# Reading a Binder Interface Edit by Edit

The target was a B box-type domain-containing protein from Mytilus.

Target sequence: MACGGEQVPVFCSLCEEETKIKWKCLDCDMLMCDKCKEKIHMKFKFAKDHEVISIQQVRLHYEEIDFSNLSCRTHTRQLCVMFCKSCDCLVCPLCISEIHNGHGLVPTREGYEINIDKLKTKQKNIITNIEELKKRKAELKYVDKTEQFKFKNTMQKMESKRTAYKKDVDKHIDKLKSEIMKRWRVLLIS

Starting binder sequence: MIRQLIKQQISSDDDDDEQVVEQIFSVIDYYDDDDDDDDEDMIIFVKYILNQYIHRKIKKIFHLR

A model of the two together, with the target as the first chain:
């Protein structure tokens, strides 16, 4: 008797396609496949100092956000229990009573999710804009190359035409000279 | 014009925001000289930079280490 469960796959944070995750960067908090670790993370200059551990080591050093233990920076003995959407900050009960009363307050986990979603939307917009820029640059490059080719061919055709015209003029002049010479010989005989 | 749009999406009063913008354009410029075939690698690098930025921003807002 077998029980099956549906599992949501975890993708490489860099390529978003590979599910064979082998590495985690502790500085980036990202999961990576072998390919992206070697090609991207280890070869980029700012990432060389990052601590990357195997996924097996991650199970020994598992980290989760403890939303129940977020200290308030303003009120040192208070814990932040809400997130203020109006101010984009964590708030404790004293923060709420002093400044944030009447603001859009949500639980800390919901505030985290809102901020993650907002940042992911900005990321998507930036990627889309970059993709459109590259597409437009490629289109302009193709048009420029096509116009350069057309210009070169037109110039070559013009030069070929000039040469042909010069040859035709020379032929015509040579014919007239030949006719004049024939008429002169006729006059001399007579 | 696209540089201004990217700056607007990222821009706040933080030095990290300006550094991220400079990093993104450095990657774009690096891949601009070569084949069109490098576009996937460029996008992956930009996604990497943006994921690092998101990570740092969340750590800052939520006081995480």
């Amino acid at each position: 008797m077998a029980c099956g469960g549906e599992q949501v796959p975890v993708f490489c944070s860099l390529c978003e396609e590979e599910t064979k995750i082998k590495w985690k960067c502790l500085d980036c908090d990202m999961l990576m496949c072998d390919k992206c670790k070697e090609k991207i993370h280890m070869k980029f200059k700012f990432a060389k100092d990052h601590e990357v551990i195997s996924i097996q080591q991650v199970r020994l050093h598992y980290e989760e956000i403890d939303f129940s233990n977020l200290s308030c920076r303003t009120h040192t003995r208070q814990l932040c229990v809400m997130f203020c959407k109006s101010c984009d900050c964590l708030v404790c009960p004293l923060c709420i009573s002093e400044i944030h009363n009447g603001h859009g307050l949500v639980p800390t986990r919901e505030g985290y999710e809102i901020n993650i979603d907002k940042l992911k939307t900005k990321q998507k917009n930036i990627i889309t804009n970059i993709e459109e820029l590259k597409k437009r640059k490629a289109e302009l490059k193709y048009v420029d190359k096509t116009e350069q080719f057309k210009f070169k061919n037109t110039m070559q055709k013009m030069e070929s035409k000039r040469t042909a015209y010069k040859k035709d003029v020379d032929k015509h002049i040579d014919k007239l000279k030949s006719e004049i010479m024939k008429r002169w010989r006729v006059l001399l005989i007579s | 014009m696209i540089r201004q749009l990217i700056k607007q999406q990222i821009s706040s009063d933080d030095d990290d925001d300006e550094q991220v913008v400079e990093q993104i354009f450095s990657v774009i410029d690096y891949y601009d000289d070569d084949d069109d075939d490098d576009d996937e690698d460029m996008i992956i690098f930009v996604k990497y930079i943006l994921n690092q930025y998101i990570h740092r921003k969340i750590k800052k807002i939520f006081h995480l280490r």

The structures and every verdict on binding below came from computation, and no experiment stands behind them.

## p.Asp39Tyr with p.Ile61Lys

In the p.Asp39Tyr, p.Ile61Lys mutant, the bond with the target was predicted to be as strong as in the template, meaning the best design so far. The starting binder therefore stayed the template.

Both positions lie on the binder's third helix. Asp39 had rested against target Lys134; Tyr39 kept that contact and added target Glu131. Ile61 had made only glancing contact with the target, whereas Lys61 formed a salt bridge with target Asp88 and a hydrogen bond with target Asn115. The new polar contacts may have been offset by the cost of stripping water from a charged lysine, but the pair was scored together, so neither edit's share is known.

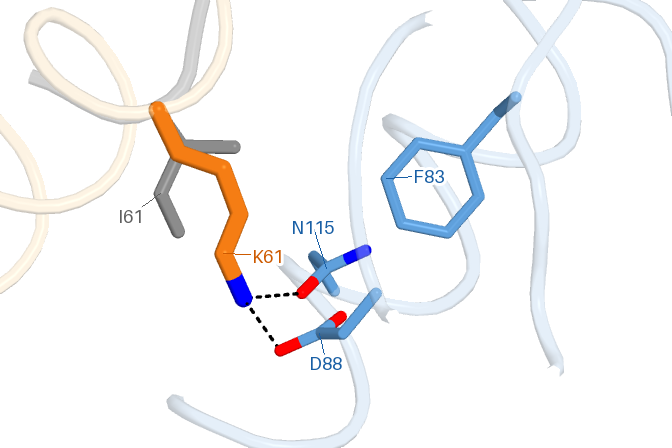
Close-up of p.Ile61Lys, with the old side chain in gray, the new one in orange and target residues Phe83, Asp88 and Asn115 in blue. The close-ups each come from a single predicted structure, whose polar contacts are dashed; some don't hold up in repeat predictions, and the text doesn't count them.

## p.Phe45Gln

Judged against the template, p.Phe45Gln conferred no change in predicted binding to the target, and the template was kept.

Phe45, on helix 3, had packed against target Ile40 and Phe44. Gln45 held on to Phe44 but lost Ile40, and no hydrogen bond appeared to make use of its polar end. Elsewhere, binder Ile2, Ile6 and Ile49 each lost a contact, while Ile43 gained one with target Ile130. An aromatic ring would normally suit this greasy patch better than an amide, so the contacts do not readily explain the level result.

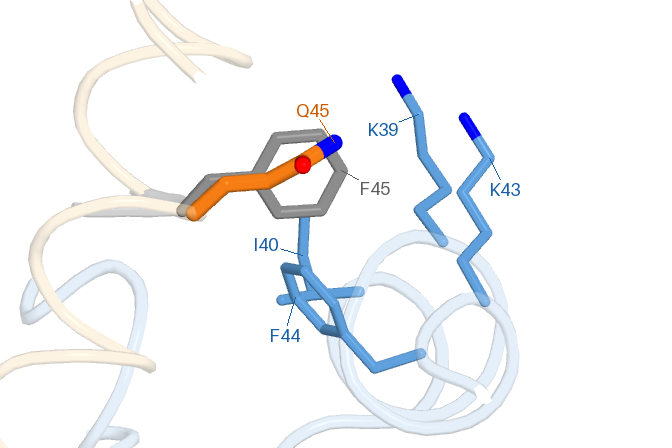
Close-up of p.Phe45Gln, with target residues Lys39, Ile40, Lys43 and Phe44.

## p.Tyr48Phe

The p.Tyr48Phe mutant was predicted to be no different from the template in binding, so the template did not change.

Tyr48 sat mid-helix 3 in a crowded pocket, touching target Leu14, Cys28, Met30, His41, Phe46 and Ala47 and hydrogen bonding to His41. Phenylalanine has no hydroxyl, and that bond disappeared. The ring now lay against target Met30, Ile40, Phe44 and His50. Several polar contacts arose elsewhere, among them a salt bridge from binder Asp34 to target Lys141. One plausible reading is that the ring's new nonpolar contacts made up for the lost hydrogen bond.

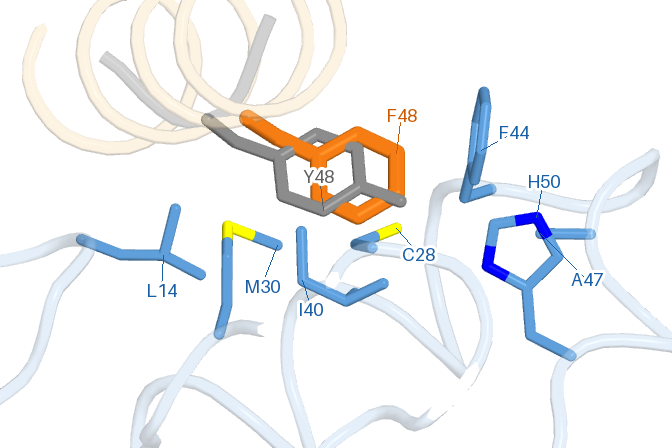
Close-up of p.Tyr48Phe, with target residues Leu14, Cys28, Met30, Ile40, Phe44, Ala47 and His50.

## p.Ile61Lys alone

Scored p.Ile61Lys. Verdict: neutral, as a prediction. The starting binder remained the template.

Without the change at position 39, Lys61 again reached target Asp88 with a salt bridge and target Asn115 with a hydrogen bond, and it also packed against target Phe83. Nearby, binder His63 and Leu64 picked up contacts with target Leu90 and Tyr112. Opposite charges plainly suit each other here, yet the model saw no net benefit; the cost of drying the lysine may again have cancelled it.

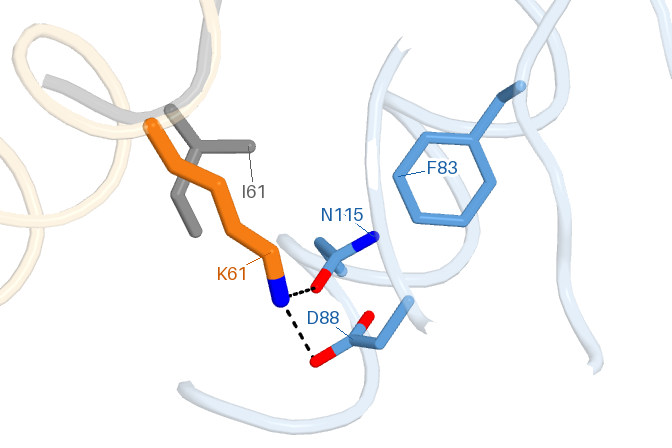
Close-up of p.Ile61Lys as a single edit, with target residues Phe83, Asp88 and Asn115.

## p.Tyr48Met with p.His55Lys

Tried p.Tyr48Met together with p.His55Lys; binding to the target rose, per the model. This mutant became the new template.

Met48 kept the contacts with target Leu14, Cys28, Met30 and His41 and gained Phe44, though it gave up the hydrogen bond to His41. One helical turn or so further on, His55 had hydrogen bonded to the backbone of target Asp27 and touched Cys28 and Asp29. Lys55 instead hydrogen bonded to the backbone of target Leu26 and formed salt bridges with target Asp29 and Glu63. A positive side chain facing two acidic residues is a likely contributor, but the edits arrived together and the gain cannot be assigned to either.

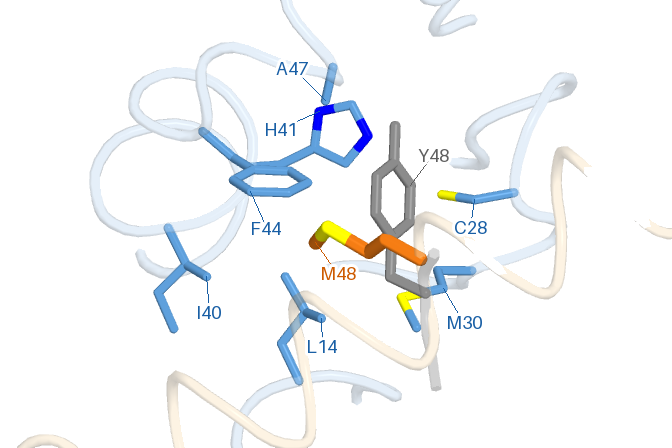
Close-up of p.Tyr48Met, with target residues Leu14, Cys28, Met30, Ile40, His41, Phe44 and Ala47.

## p.Ile61Lys on the Met48, Lys55 template

In the p.Ile61Lys mutant, the bond with the target was predicted to be as strong as in the template, which was retained.

The isoleucine again made only light contact, and the lysine again paired with target Asp88 and hydrogen bonded to Asn115. The backbone of binder Lys60 also gained a hydrogen bond to target Arg73. Against that, binder Met48 lost target Cys28 and Lys55 lost its packing on target Asp29. These small losses may have balanced the local gain.

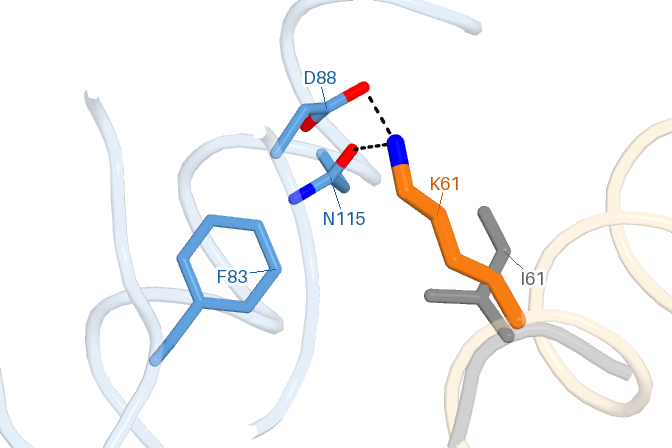
Close-up of p.Ile61Lys on the updated template, with target residues Phe83, Asp88 and Asn115.

## p.Lys7Glu with p.Gln52Met

Judged against the template, p.Lys7Glu with p.Gln52Met conferred no change in predicted binding to the target. The template carried on unaltered.

Position 7, on helix 1, had no lasting contact with the target before or after its charge was reversed. Gln52, on helix 3, had packed on target Asp27 and His50 and hydrogen bonded to His50. Met52 lost that bond and Asp27 but kept His50 and added target Cys28. Nonpolar contact may have substituted for the hydrogen bond, which would fit a level result.

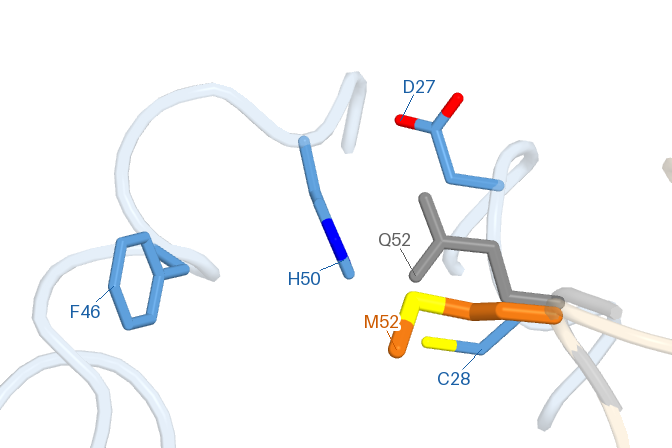
Close-up of p.Gln52Met, with target residues Asp27, Cys28, Phe46 and His50.

## p.Leu5Ile with p.Leu50Phe

The p.Leu5Ile, p.Leu50Phe mutant was predicted to be no different from the template in binding, and the template stayed in place.

On helix 1, Ile5 settled against target Asn129, which Leu5 had only grazed. On helix 3, Leu50 had packed on target Gln123 and Ile126; Phe50 kept both and added Lys122. Elsewhere, binder Gln23 and Ser26 lost target Phe46. All of these side chains are nonpolar, so the character of the surface hardly changed, in keeping with the outcome.

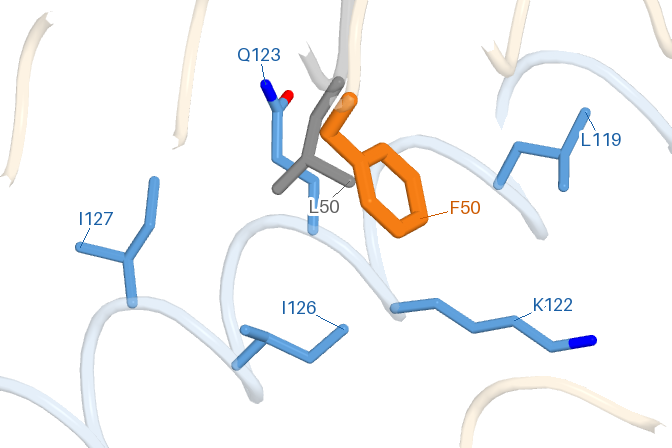
Close-up of p.Leu50Phe, with target residues Leu119, Lys122, Gln123, Ile126 and Ile127.

## p.Val46Lys with p.Ile54Met

Scored p.Val46Lys with p.Ile54Met. Verdict: a large predicted loss. Neither edit was carried forward.

Val46, on helix 3, had packed on target Ile127 and Ile130. Lys46 kept only Ile130, and although it formed a salt bridge with target Glu131, it also brought its positive charge close to target Lys134. Ile54 had touched target Leu119, Lys120 and Gln123; Met54 kept Leu119 alone. Placing a charge among isoleucines and beside a like charge is a probable cause, though the pairing leaves the methionine's part unsettled.

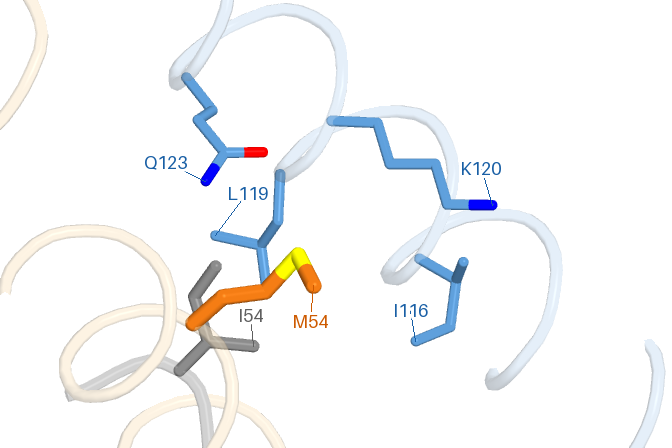
Close-up of p.Ile54Met, with target residues Ile116, Leu119, Lys120 and Gln123.

## p.Ile28Lys with p.Lys57Glu

Tried p.Ile28Lys with p.Lys57Glu; binding to the target dropped far, per the model. The template was left as it was.

Ile28, on helix 2, had packed on target Ile130, and Lys28 found no lasting contact at all. Lys57, on helix 3, had lain along target Leu119, and Glu57 still did. New salt bridges from binder Asp39 and Glu40 to target Lys137 and Lys134 did not rescue the mutant. The lost nonpolar contact at position 28 may have mattered, but the two edits were not separated.

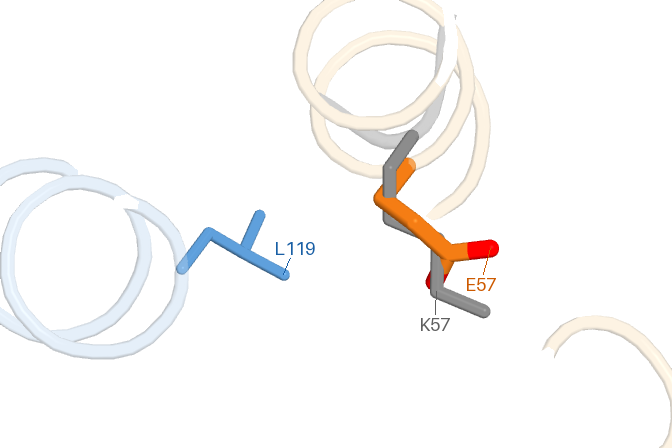
Close-up of p.Lys57Glu, with target residue Leu119.

## p.Phe25Glu

In the p.Phe25Glu mutant, the bond with the target was predicted to be stronger than in the template. This mutant became the new template.

Position 25, on helix 2, had no lasting target contact as phenylalanine and none as glutamate. Elsewhere, binder Leu5 gained target Leu133, while Ile2 and Ile6 lost Asn129 and Ile126. The contacts therefore do not explain the gain. A charged residue in place of an exposed aromatic one might suit the binder itself, but that remains a guess.

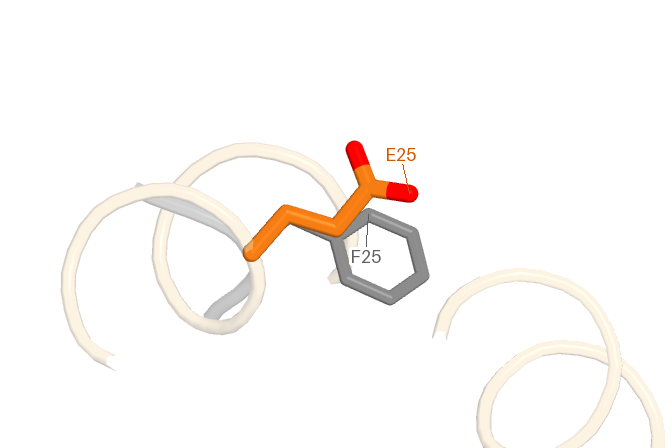
Close-up of p.Phe25Glu, where no target residue lies close enough to be drawn.

## p.Ile61Lys on the Glu25 template

Judged against the template, p.Ile61Lys conferred no change in predicted binding to the target, and the template was kept.

Ile61 now packed on target Phe83. Lys61 held that contact and added Asp88, through a salt bridge, and Asn115, through a hydrogen bond. The backbone of binder Lys60 gained a hydrogen bond to target Arg73. As on the earlier templates, attractive polar contacts brought no predicted advantage, perhaps because burying the charge cost as much as they returned.

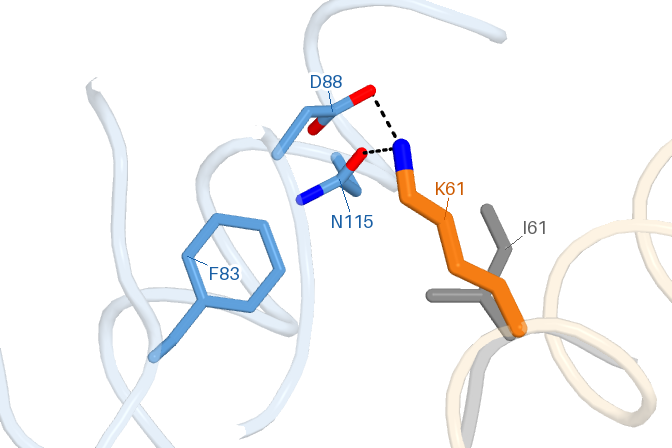
Close-up of p.Ile61Lys on the Glu25 template, with target residues Phe83, Asp88 and Asn115.

## p.Asp34Asn with p.Asp39Tyr

The p.Asp34Asn, p.Asp39Tyr mutant was predicted to be a weaker binder than the template, so the template stood.

Asp34, in the loop before helix 3, had formed a salt bridge with target Lys141; Asn34 made no lasting contact. Asp39 had formed one with target Lys134; Tyr39 packed on Lys134 and Glu131 without it. Losing two negative charges opposite target lysines is the likeliest explanation, with the division between them unknown.

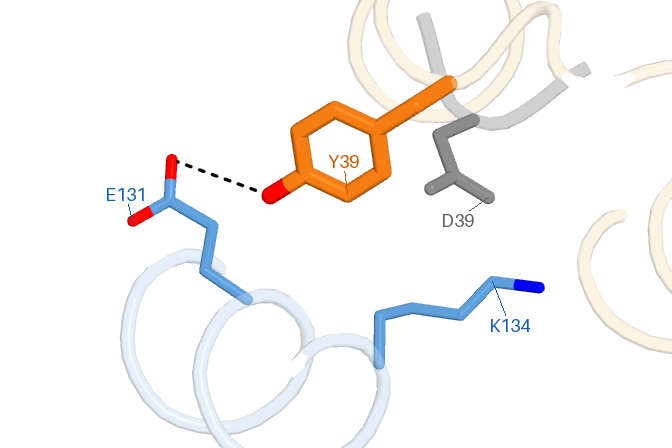
Close-up of p.Asp39Tyr, with target residues Glu131 and Lys134.

## p.Asp32Phe with p.Asp39Tyr

Scored p.Asp32Phe with p.Asp39Tyr. Verdict: loss, as a prediction. The template was unchanged.

Asp32, in the same loop, had formed a salt bridge with target Lys137. Phe32 packed broadly, on target Leu133, Lys134 and Lys137, but could not pair with their charges. Tyr39 once more replaced the salt bridge to Lys134 with packing. Greater contact area apparently did not repay the lost charge pairing, although the edits were again joined.

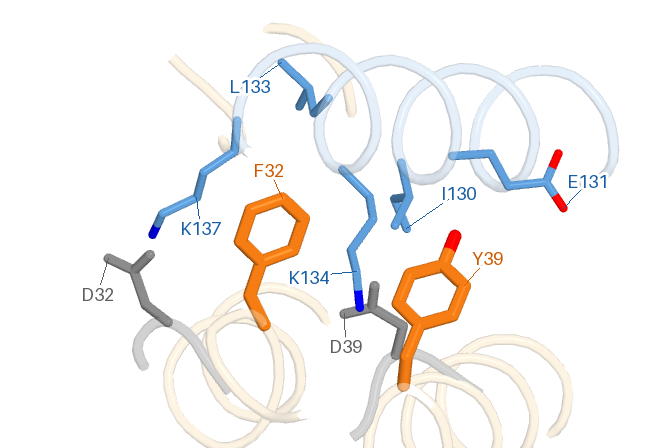
Close-up of p.Asp32Phe and p.Asp39Tyr, with target residues Ile130, Glu131, Leu133, Lys134 and Lys137.

## p.Asp36Ile with p.Met48Tyr

Tried p.Asp36Ile with p.Met48Tyr; binding to the target dropped, per the model. Neither edit was kept.

Asp36, at the start of helix 3, had only brushed target Ala138, and Ile36 lost even that. Tyr48 regained target Leu14 but lost His41, and no hydrogen bond returned. Binder Ser26, Val27 and Ile49 also lost contacts with target Phe46 or Phe44. The bulkier, more polar tyrosine may have fitted this greasy pocket less well than methionine, but the edit at position 36 clouds the comparison.

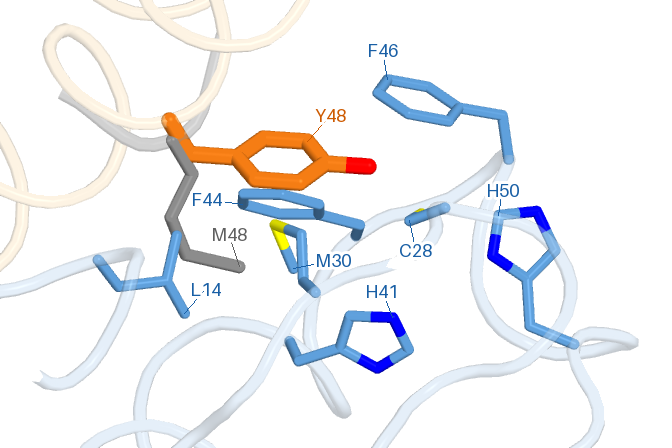
Close-up of p.Met48Tyr, with target residues Leu14, Cys28, Met30, His41, Phe44, Phe46 and His50.

## The best design overall

The best-ranked design was the p.Phe25Glu mutant, which also carried p.Tyr48Met and p.His55Lys. It was predicted to bind better than the starting binder.

Final binder sequence: MIRQLIKQQISSDDDDDEQVVEQIESVIDYYDDDDDDDDEDMIIFVKMILNQYIKRKIKKIFHLR

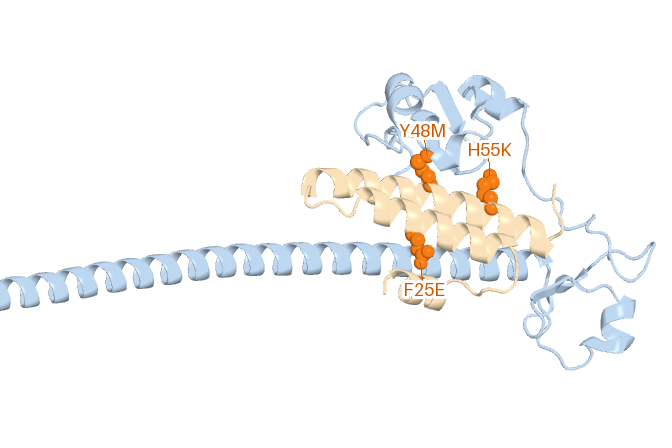
The whole final complex, with the target in pale blue, the binder in pale orange and the side chains that differ from the start as orange spheres.

## What this target wants from a binder

The predictions favor a nonpolar core along helix 3. Val46, Leu50, Ile54 and Ile58 lie against the target's helical surface around Leu119, Ile126, Ile127 and Ile130, with Ile28 on helix 2 adding to it. Lysine at 46 or 28 appeared only in mutants with large predicted losses, so charge there is best avoided, even though each came with a second edit. Leucine and phenylalanine both seemed acceptable at 50.

At position 48, methionine is favored for the pocket around target Cys28, Met30 and Phe44; phenylalanine matched tyrosine there. Position 45 tolerated glutamine, and 52 tolerated methionine. At 55, lysine suits the acidic residues Asp29 and Glu63, although its benefit was never isolated from that of Met48.

Around target Lys134, Lys137 and Lys141, the predictions favor keeping aspartate at 39, 32 and 34. Tyrosine at 39 was neutral in one pairing and accompanied losses in two others, so the case is suggestive rather than settled. At 61, lysine was neutral every time, a reminder that a new salt bridge need not improve predicted binding. Glutamate at 25 is favored too, for reasons the interface does not reveal.